The target is the leukotoxin translocation ATP-binding protein LktB from Gammaproteobacteria.

Target sequence: MIKIENLTLAHGIQHLSCYLPKGKLIGIMGANGAGKSSLLKAIAGILRPTSGEIWLENCKLHALSAVERSRQFAYLAQQLNVAWQLSVYDVIALGLPAPLPPEQERQKVRSVAEQLAISHLLDNTYQQLSGGEQTRVQLARCLMKQAPILLADEPIAALDPYYQIDIMQQLKALTPTQTCVVVIHHLPLAYRFCDEIILLKNGNLLVSGNTQAVLNAENIATAFGVKAEMDWEKREMWGIEKLEV

Starting minibinder: MSRAKRAFKKAKENLPEDAYYFLLRDGGGILDMTPDDDDNEDDFAKVLKTASLYATAEEVELLI

In silico complex, binder last:
């Protein structure tokens, strides 16, 4: 469980208070510049608050040592580029929180690769993969850490529809064992897959709560300037159109 | 100071702030477990490979 109290960051976020429930897929949403990535980095302990507090269970996030914070989070960054010519195996293995004997490392890498249907790519060079394959590999690296909380910064933004759905399905399947917090702007997929939404506007919390209560006509109009048709029983949103001035 | 620890010091000085903090998050266990006088090449290589996830090739070379 993550509790945020009166959070102010140097950029974007002002006096934000909200609650991120354990074991849920939580979407951070808002227009560009609303503070989404800054909030995610603050939760990760990367950005230190100007004021306010972040609680992980009953512990202040910044009262934990760097090692203790590191054990709580896996972070899937928006940028998927890898500067060196690493194999897929190497990229995945870098997710290990501590060294393992070679045989144990290989078994764990193979297990995670099988879970994400990328076993056939392990000997390939990472840079040769499609964006969707690279996203699966980076997710596999995150899973190697076995952290209780996974944080993902726009993991589907650059993907074709097949991989967008696949990645959201994989993230959802990690719950309720893990907590997943994702920055996402894709309204239909957030409506379909997220349990909870944190909706931001101009660095402020507009509203947060369960997806059905948050993603309604009034809120999507306010946050995004659009209207849409919605059917909660089917978890469907469609017919997204700009609101005219 | 070990090569791995020196690489983290160079990373703090030479990498973008976000890249350094991501490296520290992913590679921090090496800092805690590596003795100051350990010349473990595998630890050093892991630090550089981890940095390559978040920094340019030119930036990673500054850590060598």
């Amino acid at each position: 469980m993550i509790k945020i109290e009166n959070l102010t960051l140097a950029h974007g976020i002002q006096h934000l208070s909200c609650y991120l429930p354990k074991g849920k897929l939580i979407g951070i949403m808002g227009a560009n510049g609303a503070g989404k990535s800054s909030l995610l980095k603050a939760i990760a302990g990367i950005l230190r608050p100007t004021s306010g507090e972040i609680w992980l269970e009953n512990c202040k996030l910044h009262a934990l040592s760097a090692v203790e914070r590191s054990r709580q989070f896996a972070y899937l960054a928006q940028q998927l580029n890898v500067a060196w010519q690493l194999s897929v195996y190497d990229v995945i293995a870098l997710g290990l929180p501590a060294p393992l004997p070679p045989e144990q490392e290989r078994q764990k890498v193979r297990s995670v690769a099988e879970q994400l249907a990328i076993s056939h790519l392990l000997d390939n060079t990472y840079q040769q993969l499609s964006g969707g394959e690279q996203t699966r590999v980076q997710l596999a690296r995150c899973l190697m850490k076995q952290a209780p909380i996974l944080l993902a910064d726009e993991p589907i933004a650059a993907l074709d529809p097949y991989y967008q759905i696949d990645i959201m399905q994989q993230l959802k399947a990690l719950t309720p064992t893990q907590t997943c917090v994702v920055v996402i702007h894709h309204l239909p997929l957030a409506y379909r897959f997220c349990d909870e939404i944190i909706l931001l506007k101009n660095g402020n919390l507009l509203v947060s709560g369960n997806t059905q209560a948050v993603l309604n006509a009034e809120n999507i109009a306010t946050a995004f300037g659009v209207k849409a048709e919605m059917d909660w029983e089917k978890r469907e949103m469609w017919g997204i159109e700009k609101l005219e001035v | 100071m070990s090569r791995a620890k020196r690489a983290f010091k160079k990373a703090k000085e030479n990498l973008p702030e976000d890249a350094y903090y991501f490296l520290l998050r992913d590679g921090g266990g090496i800092l805690d477990m590596t003795p100051d006088d350990d010349d473990n090449e595998d630890d050093f290589a892991k630090v550089l490979k981890t940095a390559s996830l978040y920094a340019t090739a030119e930036e990673v070379e500054l850590l060598i």

All structures and effects on binding described here are computed predictions, not measurements.

## Trial 1: Positions 45 and 46

In binder helix 3, A45 has no steady target contact, while K46 hydrogen-bonds to the backbone of target L96. What does A45→M/K46→T do?

The modelled interface improves, and this variant becomes the template, the best design so far and the basis for further mutations. M45 packs against target W84, while T46 loses the hydrogen bond and only grazes target L94. Methionine's reach to the aromatic ring may explain the gain, though this trial alone cannot separate the mutations.

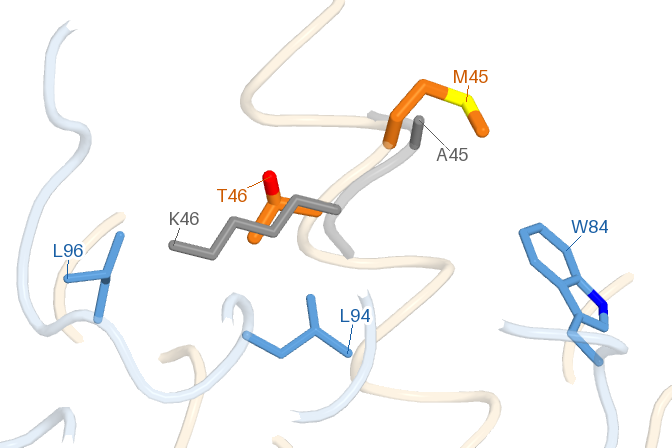
A45→M/K46→T, with old side chains in gray, new ones in orange, and target W84, L94 and L96 in blue. Only one of the repeated predictions is pictured each time, with dashes for its possible hydrogen bonds; the text follows the consensus of the predictions, so the two can differ.

## Trial 2: Positions 18 and 25

In binder helix 2, D18 now just brushes target K41. Binder R25 lies against target S70 and Y75, with a backbone hydrogen bond to K145. How does D18→E/R25→I fare?

The modelled interaction gets much stronger, and both mutations are kept. E18 forms a salt bridge with target K41, while I25 packs against target I46 and F73, with backbone hydrogen bonds to S70 and K145. The longer acid probably reaches the lysine more easily, and isoleucine may suit the nonpolar patch better than a charged arginine.

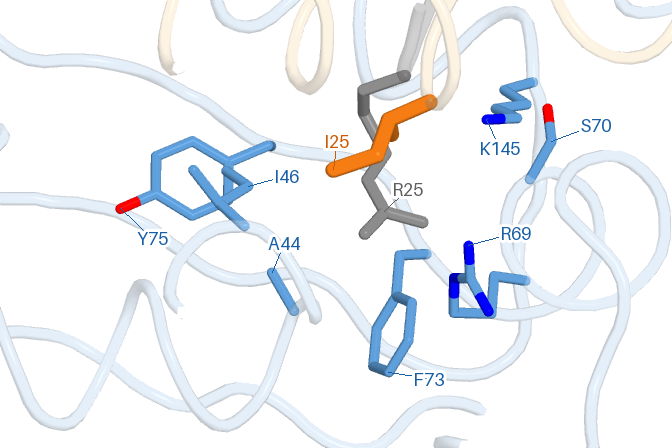
R25→I among target I46, S70, F73, Y75 and K145.

## Trial 3: Positions 32 and 54

Binder D32, in helix 2, touches target V67 and forms a salt bridge with R71. Binder Y54, in helix 3, rests on target L80 and hydrogen-bonds to R141. What follows from D32→Q/Y54→Q?

The pair is predicted to be very harmful and is dropped. The binder can no longer be placed reliably, so its new contacts are unknown. Losing the charge, the aromatic ring or both could be responsible.

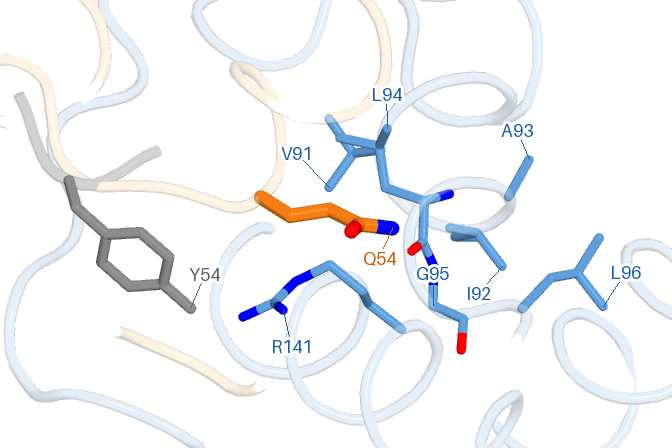
Y54→Q, overlaid on the template's pose, near target L94 and R141.

## Trial 4: Position 46

Binder T46 makes only glancing contact with target L94. What happens when T46→K restores the original lysine?

The modelled interaction is about the same, so the template keeps T46. K46 packs against target L94 and regains the hydrogen bond to the L96 backbone, to little effect. This points to M45 as the source of the gain in trial 1.

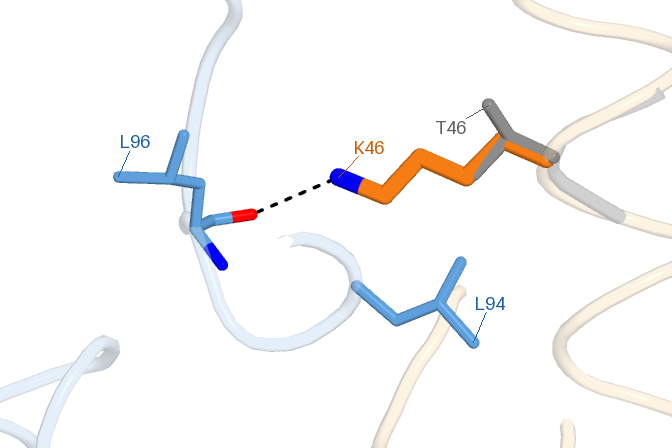
T46→K beside target L94 and L96.

## Trial 5: Position 21

Y21, in binder helix 2, leans on target I46. What is the effect of Y21→Q?

The mutation is predicted to be helpful and joins the template. Q21 still touches target I46 and adds a hydrogen bond to R69, while binder I25 shifts from target I46 to R69. The amide seems well suited to a spot where nonpolar surface meets an arginine.

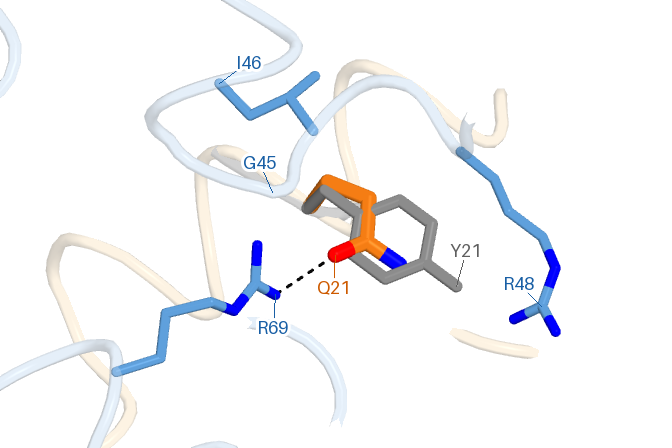
Y21→Q with target G45, I46, R48 and R69.

## Trial 6: Position 26

D26, in binder helix 2, forms a salt bridge with target R141. How does D26→H compare?

The modelled interface deteriorates sharply, and D26 stays. H26 touches target A74 and Y75 and hydrogen-bonds to R141, but the salt bridge is gone. A mostly neutral histidine is probably a poor substitute for a negative charge beside this arginine.

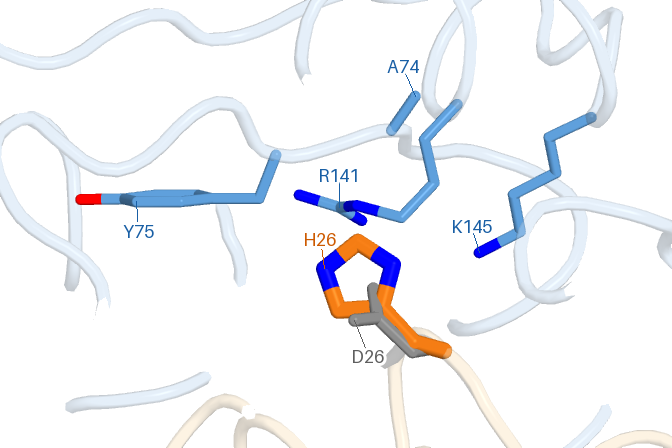
D26→H near target A74, Y75, R141 and K145.

## Trial 7: Position 43

D43, in binder helix 3, scarcely reaches target P99. What does D43→E change?

It is predicted to be harmless but brings no gain, and the template stands. E43 has no steady partner on the target, which suggests that the length of the acid matters little at this peripheral position.

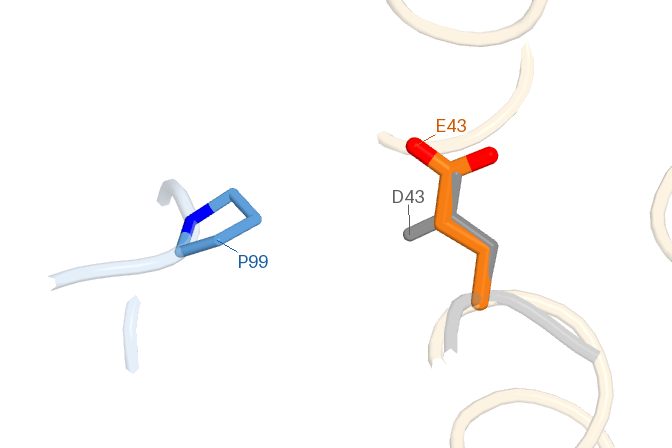
D43→E near target P99.

## Trial 8: Positions 18 and 52

Binder E18 pairs with target K41. Binder S52, in helix 3, touches target W84 and makes backbone-to-backbone hydrogen bonds with V82 and A83. What comes of E18→L/S52→P?

The modelled interaction gets much weaker, so neither is kept. L18 loses the salt bridge and only skims target K41, I46 and L47. P52, which lacks a backbone amide hydrogen, keeps the bond to target A83 but loses that to V82. Binder Q21 also loses its bond to target R69, so several losses may add up.

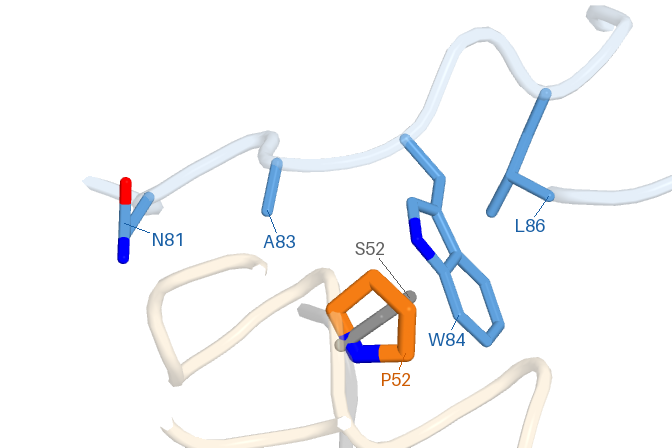
S52→P with target N81, A83, W84 and L86.

## Trial 9: Positions 24 and 28

In binder helix 2, L24 sits against target A66, and G28 lightly touches target V67 and S70. How does the design respond to L24→F/G28→Q?

The modelled interface deteriorates badly, and the variant is set aside. F24 still meets target A66, and Q28 packs against target A66, V67 and S70, but binder Q21 and I25 lose their interactions with target R69. The added bulk may nudge the helix out of position.

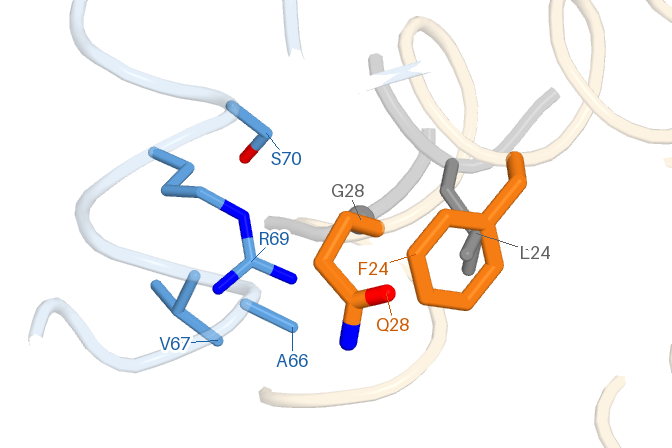
L24→F/G28→Q facing target A66, V67, R69 and S70.

## Trial 10: Position 48

L48, in binder helix 3, packs against target W84. What does L48→F do there?

It is predicted to be harmful, so leucine remains. F48 still touches target W84, but binder V60, in helix 4, loses contact with that ring, and binder M33 leaves target A98. The larger, rigid side chain probably crowds its neighbours.

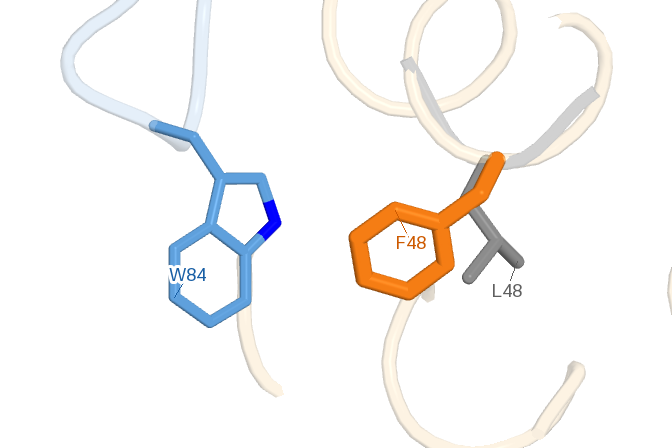
L48→F against target W84.

## Trial 11: Positions 22 and 49

Binder F22, in helix 2, contacts target I46 and Y75. Binder K49, in helix 3, lies along target W84, L86 and L94. Where does F22→I/K49→I lead?

The modelled interaction gets weaker, and the template is unchanged. Both isoleucines keep their predecessors' partners, and although contacts shift around binder E18 and I25, nothing clearly explains the decline.

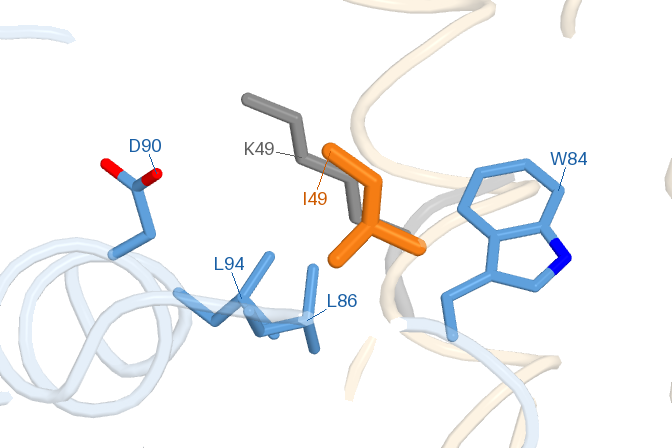
K49→I among target W84, L86, D90 and L94.

## Trial 12: Positions 22 and 62

Binder F22 rests on target I46 and Y75, while binder L62, in helix 4, has no lasting target contact. What results from F22→K/L62→A?

The modelled interface holds about level, and neither mutation is adopted. K22 keeps both partners despite the like charge of nearby target K41, and A62 stays out of contact. Lysine's hydrocarbon stem may stand in for the ring.

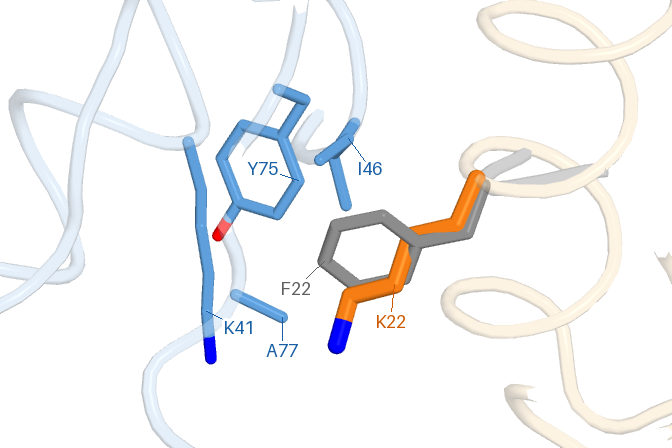
F22→K with target K41, I46, Y75 and A77.

## Trial 13: Position 49

Binder K49 spans target W84, L86 and L94. What happens when K49→S shortens it?

The mutation is predicted to be harmless, though it is not carried forward. S49 retains only the contact with target L94, so the lysine's other packing appears dispensable.

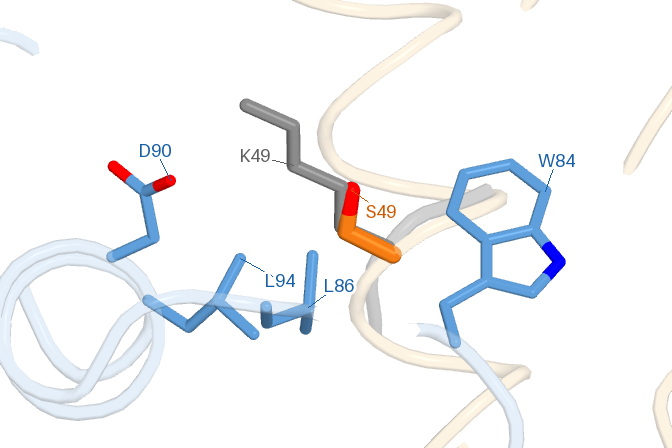
K49→S near target W84, L86, D90 and L94.

## Trial 14: Positions 32 and 52

Binder D32 touches target V67 and pairs with R71. Binder S52 meets target W84 and bonds to the backbone of V82 and A83. How does D32→F/S52→R turn out?

The modelled interaction gets far weaker, and both are discarded. F32 and R52 still touch target V67 and W84 respectively, but the salt bridge and those backbone bonds vanish, and binder M45 loses its hold on target W84. Either mutation could be to blame, since each removes polar pairing.

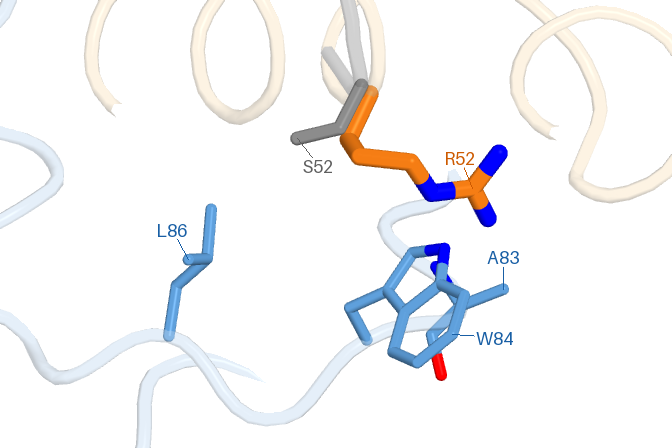
S52→R beside target A83, W84 and L86.

## Trial 15: Positions 48 and 49

Binder L48 and K49 both touch target W84, and the lysine also reaches target L86 and L94. What is the effect of L48→F/K49→E?

The modelled interface deteriorates, leaving the template in place. F48 contacts target W84, but binder M45, E49 and V60 do not; E49 keeps target L86 and L94. Since L48→F alone is also unfavorable, crowding by the ring may be enough to explain this.

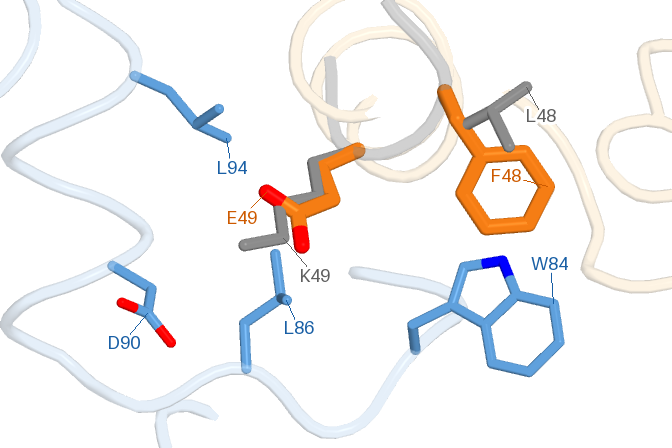
L48→F/K49→E with target W84, L86, D90 and L94.

## Trial 16: Positions 22 and 27

In binder helix 2, F22 packs against target I46 and Y75, and G27 has no steady target partner. What does F22→L/G27→A bring?

The modelled interaction hardly changes, and the pair is not kept. L22 preserves the ring's contacts, while A27 just brushes target S70. Aromaticity seems unnecessary at position 22.

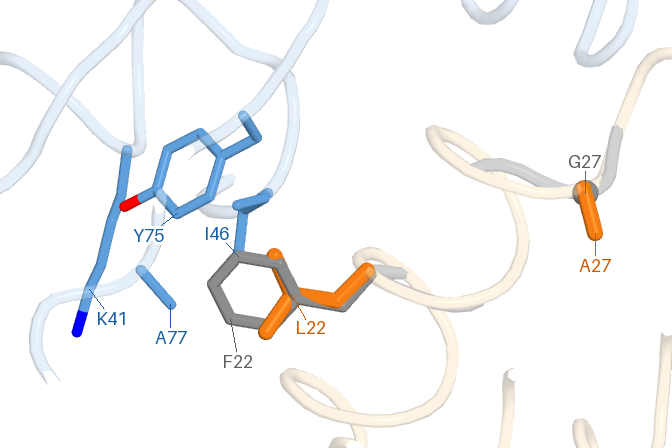
F22→L/G27→A with target K41, I46, Y75 and A77.

## Trial 17: Position 22

F22→Y adds a hydroxyl to the binder ring that touches target I46 and Y75. How does it fare?

It is predicted to be harmless, with no advantage, so F22 remains. Y22 keeps both contacts and also reaches target A77. The site apparently has room for the hydroxyl but little use for it.

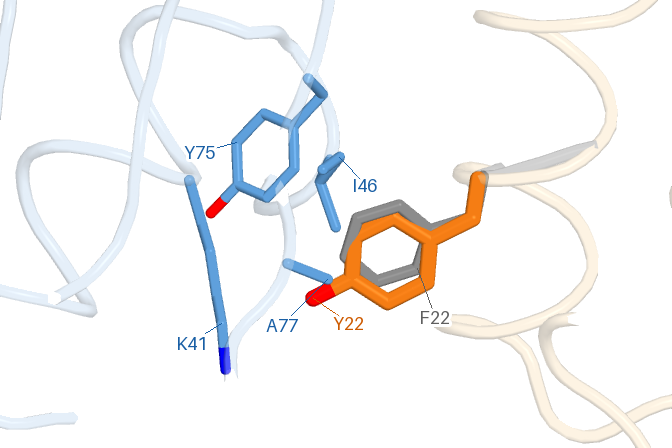
F22→Y near target K41, I46, Y75 and A77.

## Trial 18: Positions 21 and 26

Binder Q21 touches target I46 and hydrogen-bonds to R69, while binder D26 pairs with target R141. What follows from Q21→V/D26→T?

The pair is predicted to be very harmful and is rejected. V21 keeps target I46 but loses the hydrogen bond, and T26 only grazes target L94, R141 and K145. The missing salt bridge is a likely cause, as in trial 6, though both mutations may contribute.

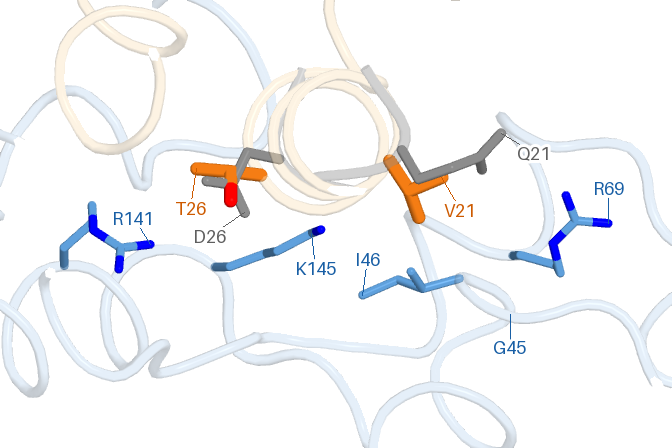
Q21→V/D26→T with target I46, R69, R141 and K145.

## What the target wants

The best design carries D18→E/Y21→Q/R25→I/A45→M/K46→T, and its modelled interaction is much stronger than that of the start.

Final sequence: MSRAKRAFKKAKENLPEEAYQFLLIDGGGILDMTPDDDDNEDDFMTVLKTASLYATAEEVELLI

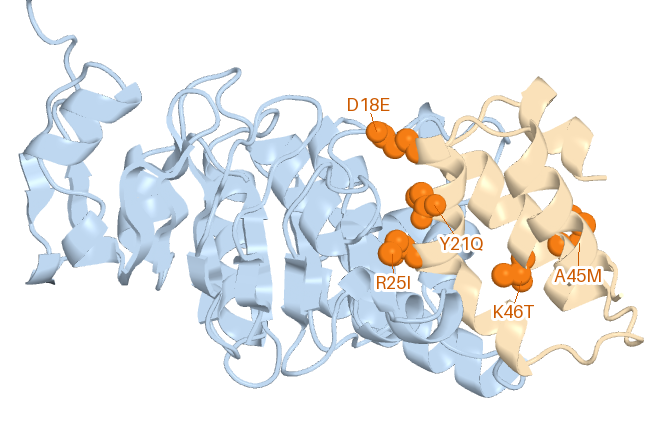
The final complex, with the target in pale blue, the binder in pale orange and side chains that differ from the start as orange spheres.

Along binder helix 2, the predictions favor acids facing the target's positive charges. The clearest case is D26 opposite target R141, while E18 opposite target K41 and D32 opposite target R71 are supported only by paired mutations. They also favor glutamine at binder position 21 to bond with target R69, and probably a nonpolar residue at 25 against target F73.

Around target W84, the predictions favor aliphatic side chains: binder M45, L48 and V60. Nearby, the best model has binder S52 bonded to the backbone of target V82 and A83, and binder L53 and Y54 against target L80 and R141, though none of these three is tested alone.

Binder positions 22, 43, 46 and 49 tolerate some variety, although isoleucine at both 22 and 49 is unfavorable. The predictions argue against removing the paired acids, placing phenylalanine at 48, enlarging 24 and 28 together, or disturbing the backbone bonds at 52.